Client: What is the target, and where does this antibody Fv sit on it?

Consultant: It is a bacterial CsbD family protein. The site is a largely helical surface, rich in charged side chains, with a small hydrophobic patch. Every structure and effect here is computed, not measured, and rests on how a predicted interface is rated.

Client: The target sequence is: MNWDQIKGSWKQMQGEAKKRWGKLTDDEVTQLEGNRDKLVGSVQEKYGIAREQAEREVDEWAADRG

The starting heavy and light chains are: VH: QVQLVQSGAEVKKPGASVKVSCKASGYIFDLYVMNWMRQAPGQGLEWMGWIVIDEDTAKYADKFQGRVTFTLDTSISTAYMELSRLRSDDTAVYYCARSLSPGRQLDYWGQGTLVTVSS VL: DVVMTQSPLSLPVTLGQPASISCRSSQSLLDSNGKTLLHWYLQKPGQSPQLLIYKVSNRFSGVPDRFSGSGSGTDFTLKISRVEAEDVGVYYCMQTLQVPYTFGQGTKLEIK

Modelled complex:
């Protein structure tokens, strides 16, 4: 999926995002609203990784959706 | 950058066991699947199985069922493959490679570990 | 098991010319989500395999655009538009639809 598709179906995607990034709380996942940059920032913060790494993790997950 | 570094070459006698390590860096180890392959000298690639790291759940190709075990030490981001009751036709280069989830492409590979089984 | 059959097994090519490698599977590689789980790898001499193309036609990061993949169902093709010296090695197709995952026999690309 591209990010417009993910954003448009975020209610359906929240469970998958929570499963993938278990360090994020349910409220944190809900508040992302399918925003790529917010998800990257949350993964970067919760997993203690560089932003470039978090972008790869998030984009790989997104590309695998659908 | 994603890197998979495997343990060094081994020479074994028939009937012995070998344990190959694969140390990962540059990504969140627990979120991926580790796959194991082998390649006999001058031959093609053969998939041996995978382990889903966060579930600690392995799947083995039927050919290796009962002889191969995949284990993990997540504290050091390392996967292990142990092959027992070695035969001369187990001589091969053994590779680890990661995938995002089961059924996905193997995007990064270790450098390979030569295991030689001879009497 | 899903059998993967490559042709040709040996592919001598003149530098700068195109190359084409065929891979056929014994059954469809289409999954229940509409994705076709066929991938291409290059193993350069003395190196481990490296991912080139995944899910038929997606180039992996850092792979030159002279590499392209196509196909559907059971019939797949890897193309190199202009072969370079660094393209020498053995090319493998791989399916990840069914356990055990299986590779083609390999196609050895050489410069003639």
């Amino acid at each position: 999926m591209n990010w417009d598709q993910i954003k448009g179906s975020w209610k359906q995607m929240q469970g998958e995002a929570k499963k993938r990034w278990g360090k994020l709380t349910d409220d944190e996942v809900t508040q992302l609203e399918g925003n790529r940059d917010k998800l990257v920032g949350s993964v970067q913060e919760k997993y203690g990784i560089a932003r470039e790494q978090a972008e790869r993790e998030v984009d790989e997950w997104a590309a695998d959706r659908g | 950058q994603v890197q998979l570094v495997q343990s060094g070459a081994e020479v074994k006698k028939p009937g012995a066991s070998v344990k190959v390590s694969c140390k990962a860096s540059g990504y969140i180890f627990d979120l991926y699947v580790m796959n194991w392959m082998r390649q006999a000298p001058g031959q093609g690639l053969e998939w041996m199985g995978w382990i889903v790291i966060d579930e600690d759940t392995a799947k083995y190709a039927d050919k290796f069922q009962g002889r191969v075990t995949f284990t993990l030490d997540t504290s050091i981001s390392t996967a292990y493959m142990e092959l027992s009751r070695l035969r001369s036709d187990d001589t091969a280069v053994y590779y680890c490679a990661r995938s995002l989830s089961p059924g996905r492409q193997l995007d990064y590979w270790g450098q390979g570990t030569l295991v030689t089984v001879s009497s | 098991d899903v059998v993967m059959t490559q042709s040709p097994l040996s592919l001598p090519v003149t530098l700068g010319q195109p190359a084409s490698i065929s891979c056929r599977s014994s059954q469809s590689l289409l999954d229940s989500n509409g994705k076709t789980l066929l991938h291409w790898y290059l193993q350069k001499p003395g190196q481990s395999p490296q991912l080139l193309i995944y899910k038929v036609s997606n180039r992996f990061s850092g792979v030159p655009d002279r590499f392209s993949g196509s196909g559907s169902g059971t019939d797949f093709t890897l193309k190199i538009s202009r072969v370079e010296a660094e393209d020498v090695g053995v090319y493998y197709c791989m399916q990840t639809l069914q356990v055990p995952y299986t590779f083609g026999q390999g196609t050895k690309l050489e410069i003639k």

How do they meet?

Consultant: Numbering is sequential along each chain, and I mark antibody residues as heavy or light. In CDR-H1, heavy Ile28 lies against target Tyr47 and Ile49, while heavy Tyr32 hydrogen-bonds to target Glu57 and Glu60. In CDR-H3, heavy Arg98 and Arg104 form salt bridges with target Glu60 and Asp64, respectively.

Client: Heavy Ile28 also touches target Glu57 and makes a backbone hydrogen bond to it. Does heavy Ile28Leu improve the predicted affinity?

Consultant: Yes, predicted affinity improves greatly, and this mutant becomes the best design so far. Leucine keeps the same partners and the backbone bond, so the contacts alone don't explain the gain. Branching farther from the backbone may let it fit the patch more comfortably.

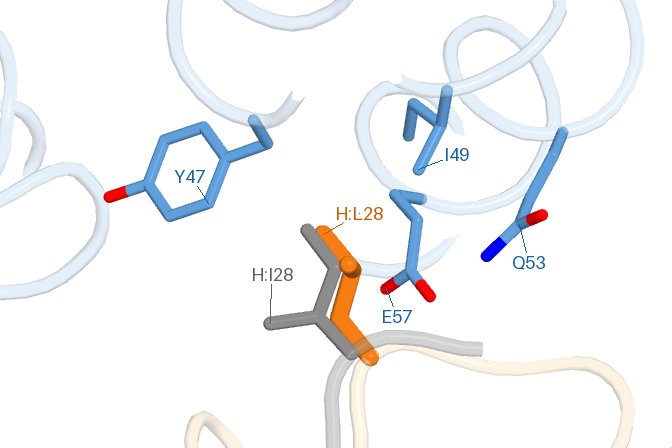
Heavy Ile28Leu, with the old side chain gray, the new one orange, and target Tyr47, Ile49, Gln53 and Glu57 blue. Only one of the repeated predictions is pictured each time, with dashes for its possible hydrogen bonds; only those that persist from model to model count as bonds in the text.

Client: In that design, heavy Leu106 and Asp107 in CDR-H3 have no lasting contact with the target. Suppose heavy Leu106Pro and Asp107Asn are present. Is it a poorer binder?

Consultant: No, it is predicted to be a better one, and both edits carry forward. The proline makes no steady contact, but the asparagine hydrogen-bonds to target Glu60. Heavy Leu100 now reaches that glutamate too, and heavy Tyr32 gains a hydrogen bond to target Arg20. A neutral amide probably suits this acidic neighborhood better than a carboxylate.

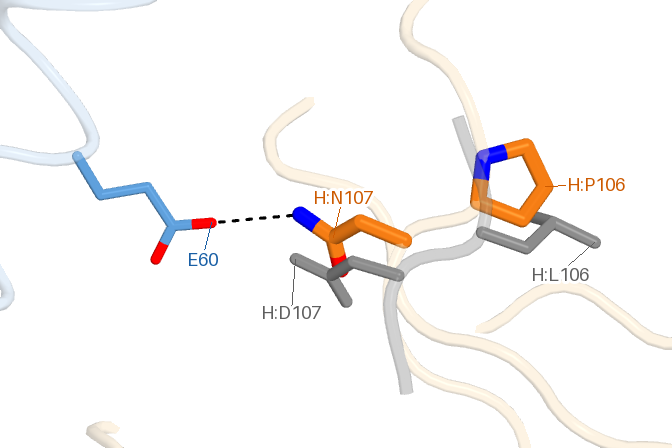
Heavy Asp107Asn and Leu106Pro, with target Glu60.

Client: Heavy Leu28 rests on target Tyr47, Ile49 and Glu57, and heavy Arg104 pairs with target Asp64. Is the mutant with heavy Leu28Ile and Arg104Ser a stronger binder?

Consultant: No, it is modelled as weaker, so neither edit stays. Isoleucine keeps the same contacts, while serine only grazes target Asp64 and the salt bridge is gone. Undoing the favorable leucine probably hurts, and the serine's share can't be separated.

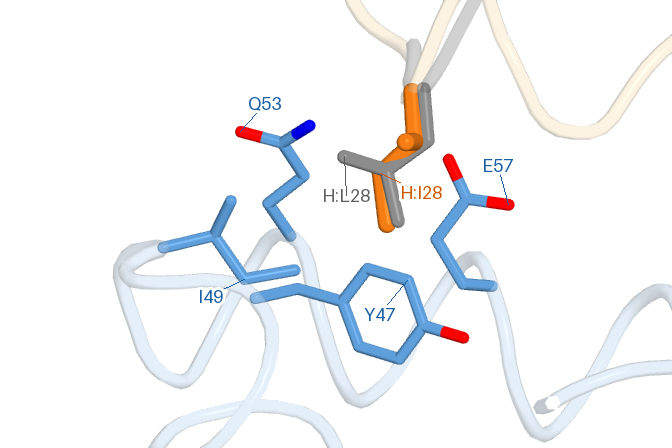
Heavy Leu28Ile, with target Tyr47, Ile49, Gln53 and Glu57.

Client: Heavy Arg98 pairs with target Glu60, and heavy Leu100 lies against target Arg20, Glu60 and Asp64. Do heavy Arg98Phe and Leu100Lys together improve or worsen binding?

Consultant: They worsen predicted binding sharply, and both are dropped. The mutant can't be placed reliably on the target, so its contacts are unknown. Phenylalanine cannot form the salt bridge, and lysine could bring positive charge near target Arg20; either might be responsible.

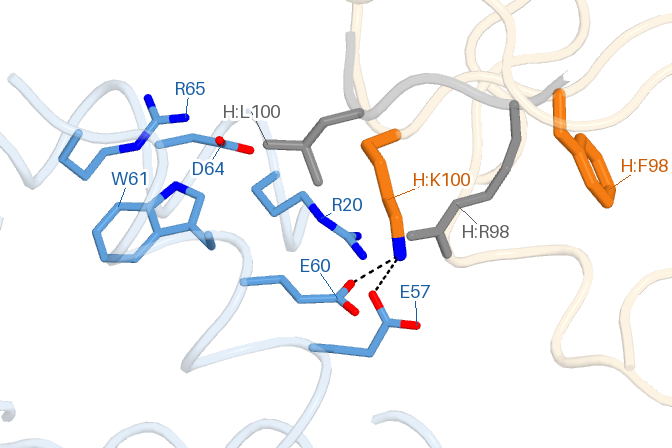
Heavy Leu100Lys and Arg98Phe, with target Arg20, Glu57, Glu60, Trp61, Asp64 and Arg65.

Client: Heavy Arg104 bridges to target Asp64 but sits near the like charge of target Arg65. Light Lys35, in CDR-L1, touches target Gly66 and hydrogen-bonds to its backbone. Do heavy Arg104Asn and light Lys35Tyr leave the target bound more firmly than the best design so far does?

Consultant: No, less firmly in the prediction, and neither is kept. Tyrosine preserves the contacts with target Gly66. Asparagine offers target Asp64 only a hydrogen bond, and heavy Leu100 stops packing against target Arg20. The missing salt bridge is a plausible cause, though the edits aren't separated.

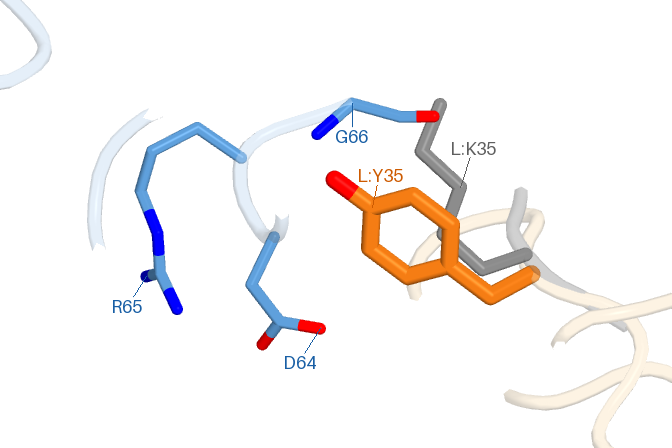
Light Lys35Tyr, with target Asp64, Arg65 and Gly66.

Client: Heavy Leu28 touches acidic Glu57 on the target as well as the hydrophobic patch. Does heavy Leu28Arg improve affinity?

Consultant: No, computed affinity drops steeply, and leucine stays. Arginine lies against target Tyr47, Ile49 and Gln53 and forms a salt bridge with target Glu57, but heavy Tyr32 loses its hold on that glutamate. The new charge pair apparently can't make up for a disturbed neighbor and a less hydrophobic side chain.

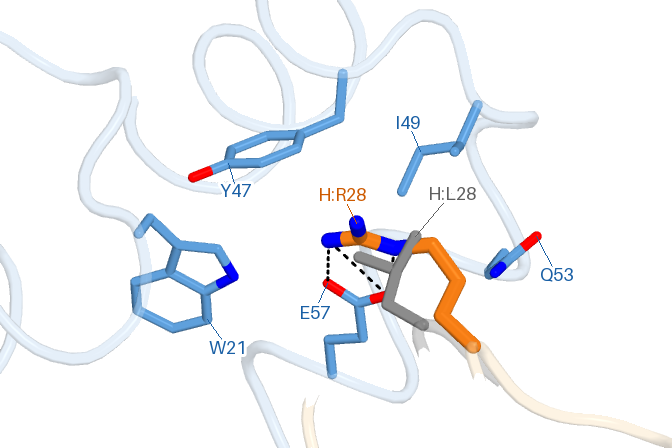
Heavy Leu28Arg, with target Trp21, Tyr47, Ile49, Gln53 and Glu57.

Client: Suppose heavy Leu28Gln replaces the same leucine against target Tyr47, Ile49 and Glu57. Does the antibody become a poorer binder?

Consultant: Yes, a far poorer one by prediction, so the edit is set aside. Glutamine keeps those contacts and adds a hydrogen bond to target Glu57, while heavy Tyr32 loses its own bond there. As with arginine, a polar group seems to compete with the tyrosine and cover the patch poorly.

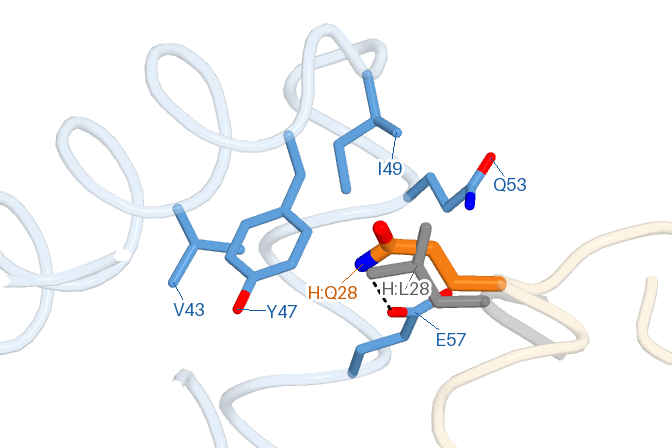
Heavy Leu28Gln, with target Val43, Tyr47, Ile49, Gln53 and Glu57.

Client: Heavy Gly26, in CDR-H1, just brushes target Arg56. Is the heavy Gly26Asp mutant a stronger binder?

Consultant: No, it is expected to bind about as well, and glycine remains. A backbone hydrogen bond to target Arg56 appears, but no salt bridge, despite the opposite charges. Such a peripheral bond may offer little over contact with water.

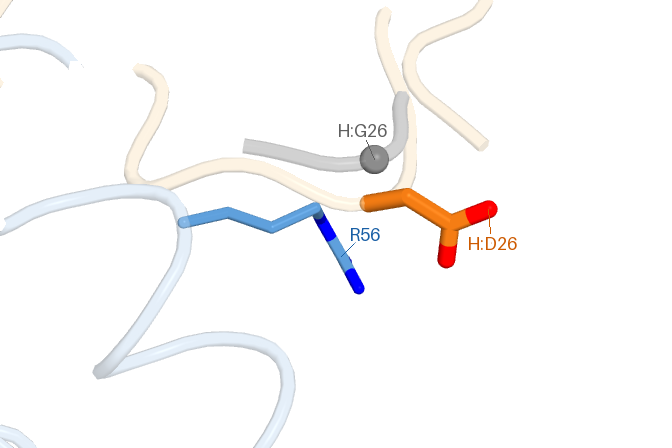
Heavy Gly26Asp, with target Arg56.

Client: Next door, heavy Tyr27 makes only glancing contact with target Gln53 and Glu57. Does heavy Tyr27Lys improve or worsen binding?

Consultant: It worsens modelled binding greatly and is not kept. No dependable bound arrangement emerges, and the tyrosine's faint contacts don't explain that. It may support the shape of CDR-H1 in a way lysine cannot.

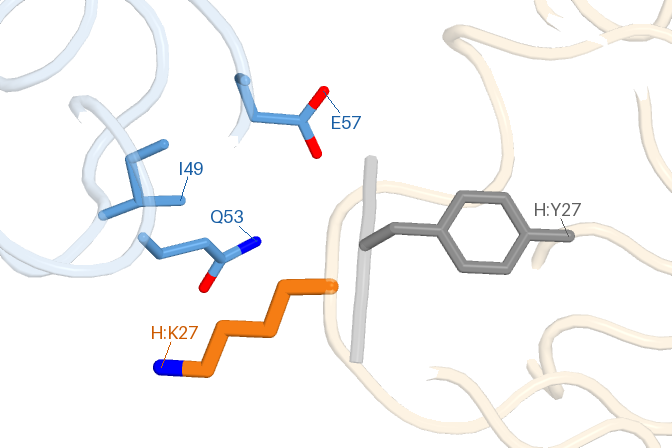
Heavy Tyr27Lys laid onto the earlier design's pose, with target Ile49, Gln53 and Glu57.

Client: Heavy Leu100 nestles among target Arg20, Glu60 and Asp64, with a backbone hydrogen bond to the arginine. Does heavy Leu100Asn leave the target held more firmly?

Consultant: No, much less firmly in the prediction, so leucine stays. Asparagine retains the backbone bond but packs only against target Asp64. Heavy Asn107 loses its bond to target Glu60, while target Asp64 loses its packing with heavy Arg104 and its salt bridge with light Lys55. Leucine's nonpolar bulk likely organizes the polar contacts around it.

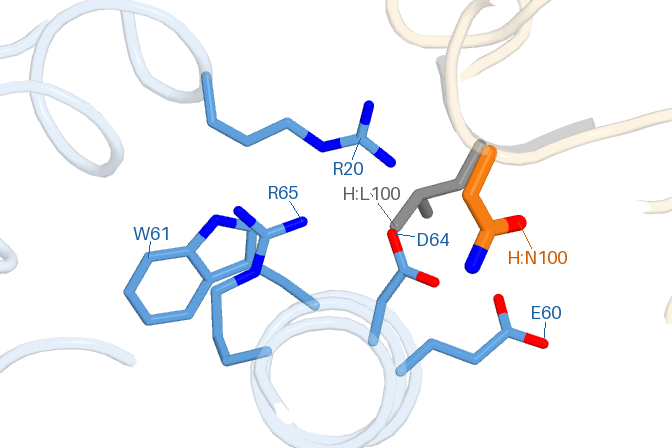
Heavy Leu100Asn, with target Arg20, Glu60, Trp61, Asp64 and Arg65.

Client: Heavy Leu31, in CDR-H1, makes a backbone hydrogen bond to target Arg20, and heavy Arg98 bridges to target Glu60. Do heavy Leu31Trp and Arg98Thr improve affinity?

Consultant: No, predicted affinity falls a long way, and both are discarded. The complex is too uncertain to assign contacts. Tryptophan may be too bulky, and threonine can't supply the charge. Both mutants lacking heavy Arg98 fare very badly, but each carries another edit.

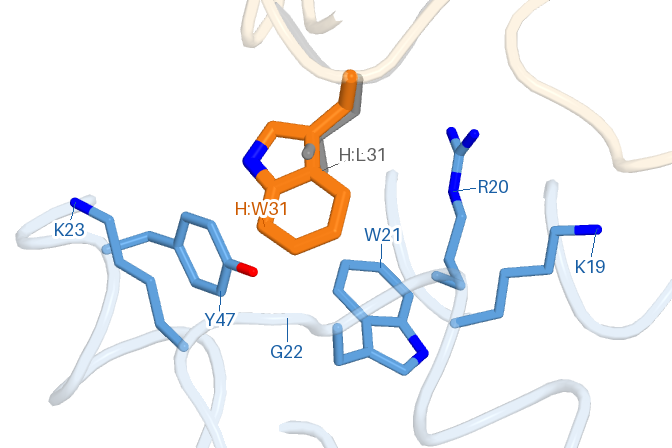
Heavy Leu31Trp laid onto the earlier design's pose, with target Lys19, Arg20, Trp21, Gly22, Lys23 and Tyr47.

Client: Heavy Pro106 has no steady partner on the target. Suppose heavy Pro106Leu restores the starting residue. Is the binder poorer?

Consultant: No, it is predicted to be about as good, and the best design so far keeps proline. Leucine has no steady partner either. This points to heavy Asp107Asn as the source of the gain when the two positions change together.

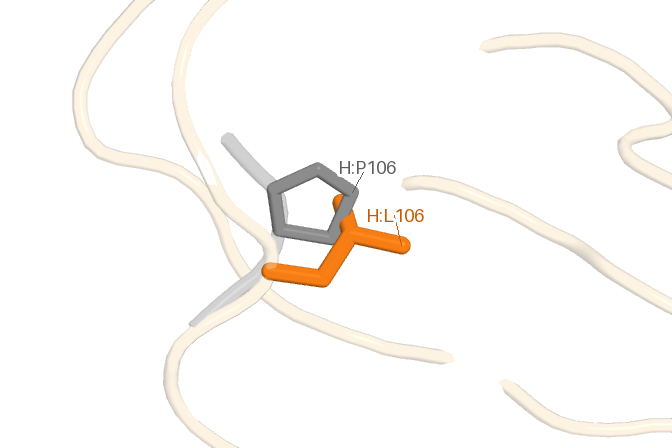
Heavy Pro106Leu, with no target residue close enough to be drawn.

Client: Heavy Tyr27 skims target Gln53 and Glu57. Light Lys55, in CDR-L2, holds target Asp64 by a salt bridge and a hydrogen bond to its backbone. Is the mutant with heavy Tyr27Ile and light Lys55Gln stronger?

Consultant: No, its computed binding is about the same, and neither edit is adopted. Isoleucine skims the same residues, glutamine scarcely reaches target Asp64, and heavy Tyr32 loses its bonds to target Arg20 and Glu60. The contacts don't explain why so little changes. Unless the edits offset each other, this salt bridge is dispensable and another hydrophobic residue can serve at heavy position 27.

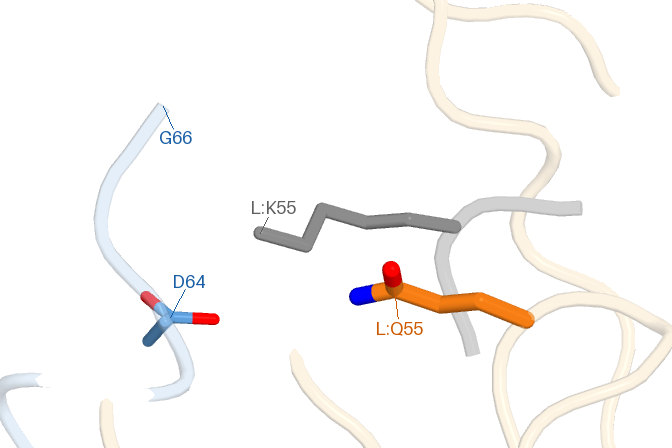
Light Lys55Gln, with target Asp64 and Gly66.

Client: Heavy Tyr32 hydrogen-bonds to target Arg20, Glu57 and Glu60, and heavy Arg104 pairs with target Asp64. Do heavy Tyr32His and Arg104Ser improve or worsen binding?

Consultant: They worsen it in the prediction and are left out. Histidine bonds only to target Arg20, and serine makes a hydrogen bond in place of the salt bridge. Heavy Leu100 also loses its packing with target Arg20, and heavy Asn107 its bond to target Glu60. Either shorter side chain could be loosening this network.

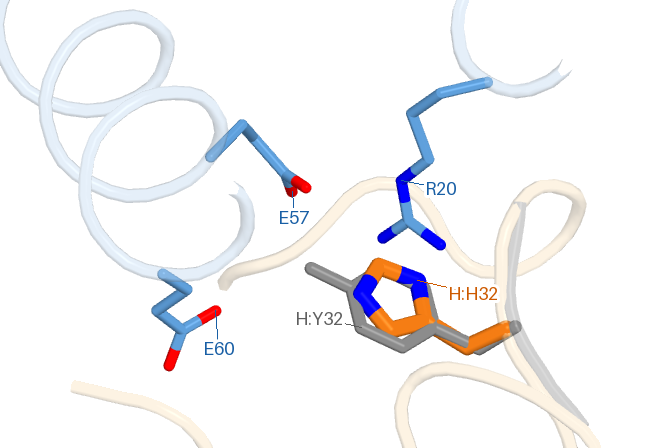
Heavy Tyr32His, with target Arg20, Glu57 and Glu60.

Client: Heavy Leu31 holds target Arg20 through a backbone hydrogen bond. Does heavy Leu31Ala leave the target bound more firmly than the best design so far does?

Consultant: No, less firmly as modelled, so leucine remains. The backbone bond survives and heavy Ser101 gains a bond to target Arg20, but heavy Tyr32 loses its bonds to target Arg20 and Glu60. The leucine side chain may help position the loop.

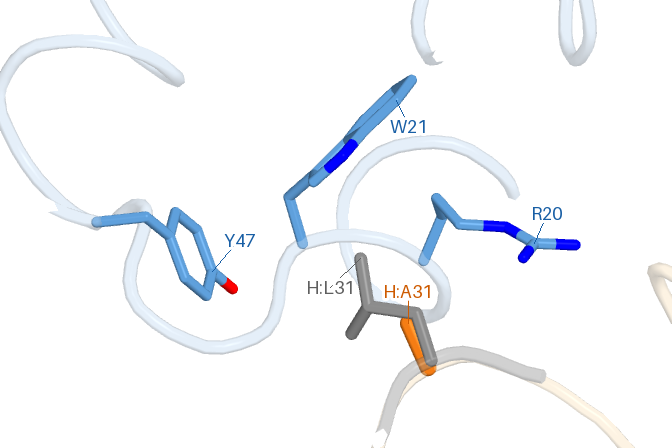
Heavy Leu31Ala, with target Arg20, Trp21 and Tyr47.

Client: Heavy Tyr32 and Asn107 both hydrogen-bond to target Glu60, and the tyrosine also to target Arg20 and Glu57. Do heavy Tyr32His and Asn107Lys improve affinity?

Consultant: No, predicted affinity drops, and neither is kept. Lysine forms a salt bridge with target Glu60, while histidine bonds only to target Arg20 and Glu57. The tyrosine's reach may outweigh the added charge pair, though lysine could have its own cost.

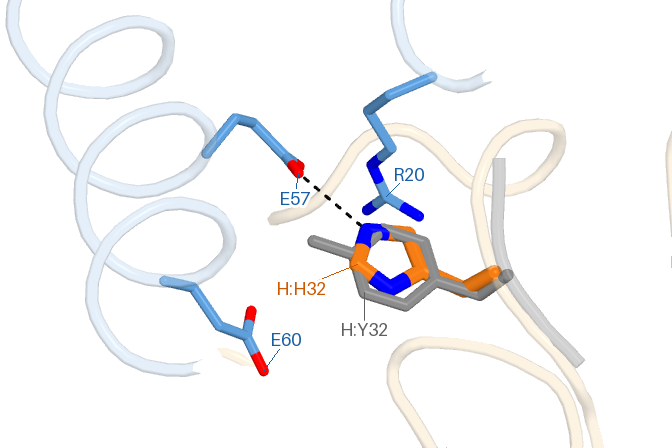
Heavy Tyr32His, with target Arg20, Glu57 and Glu60.

Client: Suppose heavy Leu31Asp puts an acid where leucine makes its backbone bond to target Arg20. Is the binder poorer?

Consultant: Yes, far poorer by prediction, and the edit is dropped. No reliable placement emerges. Given the other edits here, this position probably needs a mid-sized nonpolar side chain, despite the nearby positive charge.

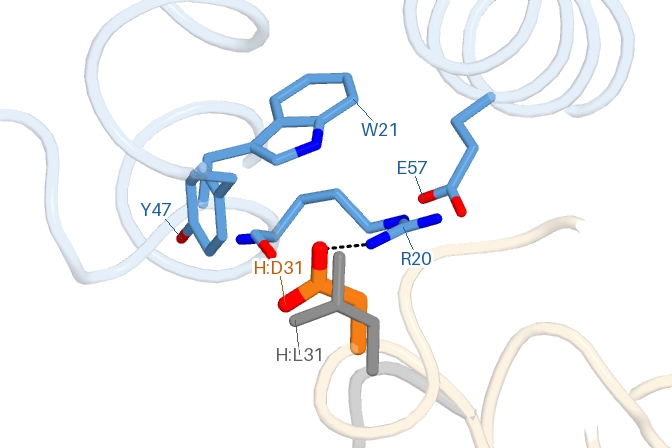
Heavy Leu31Asp, with target Arg20, Trp21, Tyr47 and Glu57.

Client: Which design ranks highest overall?

Consultant: The one with heavy Ile28Leu, Leu106Pro and Asp107Asn. It is predicted to bind far better than the start, with moderate confidence in its interface. Its sequence is: VH: QVQLVQSGAEVKKPGASVKVSCKASGYLFDLYVMNWMRQAPGQGLEWMGWIVIDEDTAKYADKFQGRVTFTLDTSISTAYMELSRLRSDDTAVYYCARSLSPGRQPNYWGQGTLVTVSS VL: DVVMTQSPLSLPVTLGQPASISCRSSQSLLDSNGKTLLHWYLQKPGQSPQLLIYKVSNRFSGVPDRFSGSGSGTDFTLKISRVEAEDVGVYYCMQTLQVPYTFGQGTKLEIK

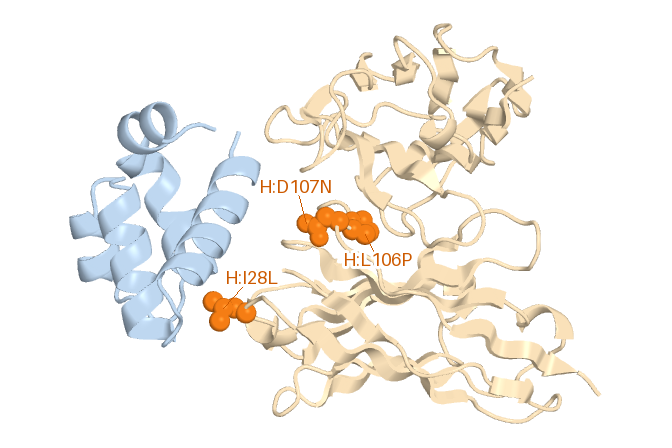
The whole final complex, with the target pale blue, the binder pale orange, and side chains that differ from the start as orange spheres.

Client: What does this target want from a binder?

Consultant: The predictions favor leucine at heavy 28 against target Tyr47 and Ile49, and at heavy 31 and 100 beside target Arg20. Around these, they favor partners for the target's acids Glu57, Glu60 and Asp64: heavy Tyr32, Arg98, Arg104 and a neutral Asn107, although that evidence comes from paired edits. They disfavor isoleucine, glutamine or arginine at heavy 28, lysine at heavy 27, a small or acidic residue at heavy 31, and a polar one at heavy 100. An extra salt bridge or hydrogen bond is not predicted to repay the loss of a well-fitted leucine.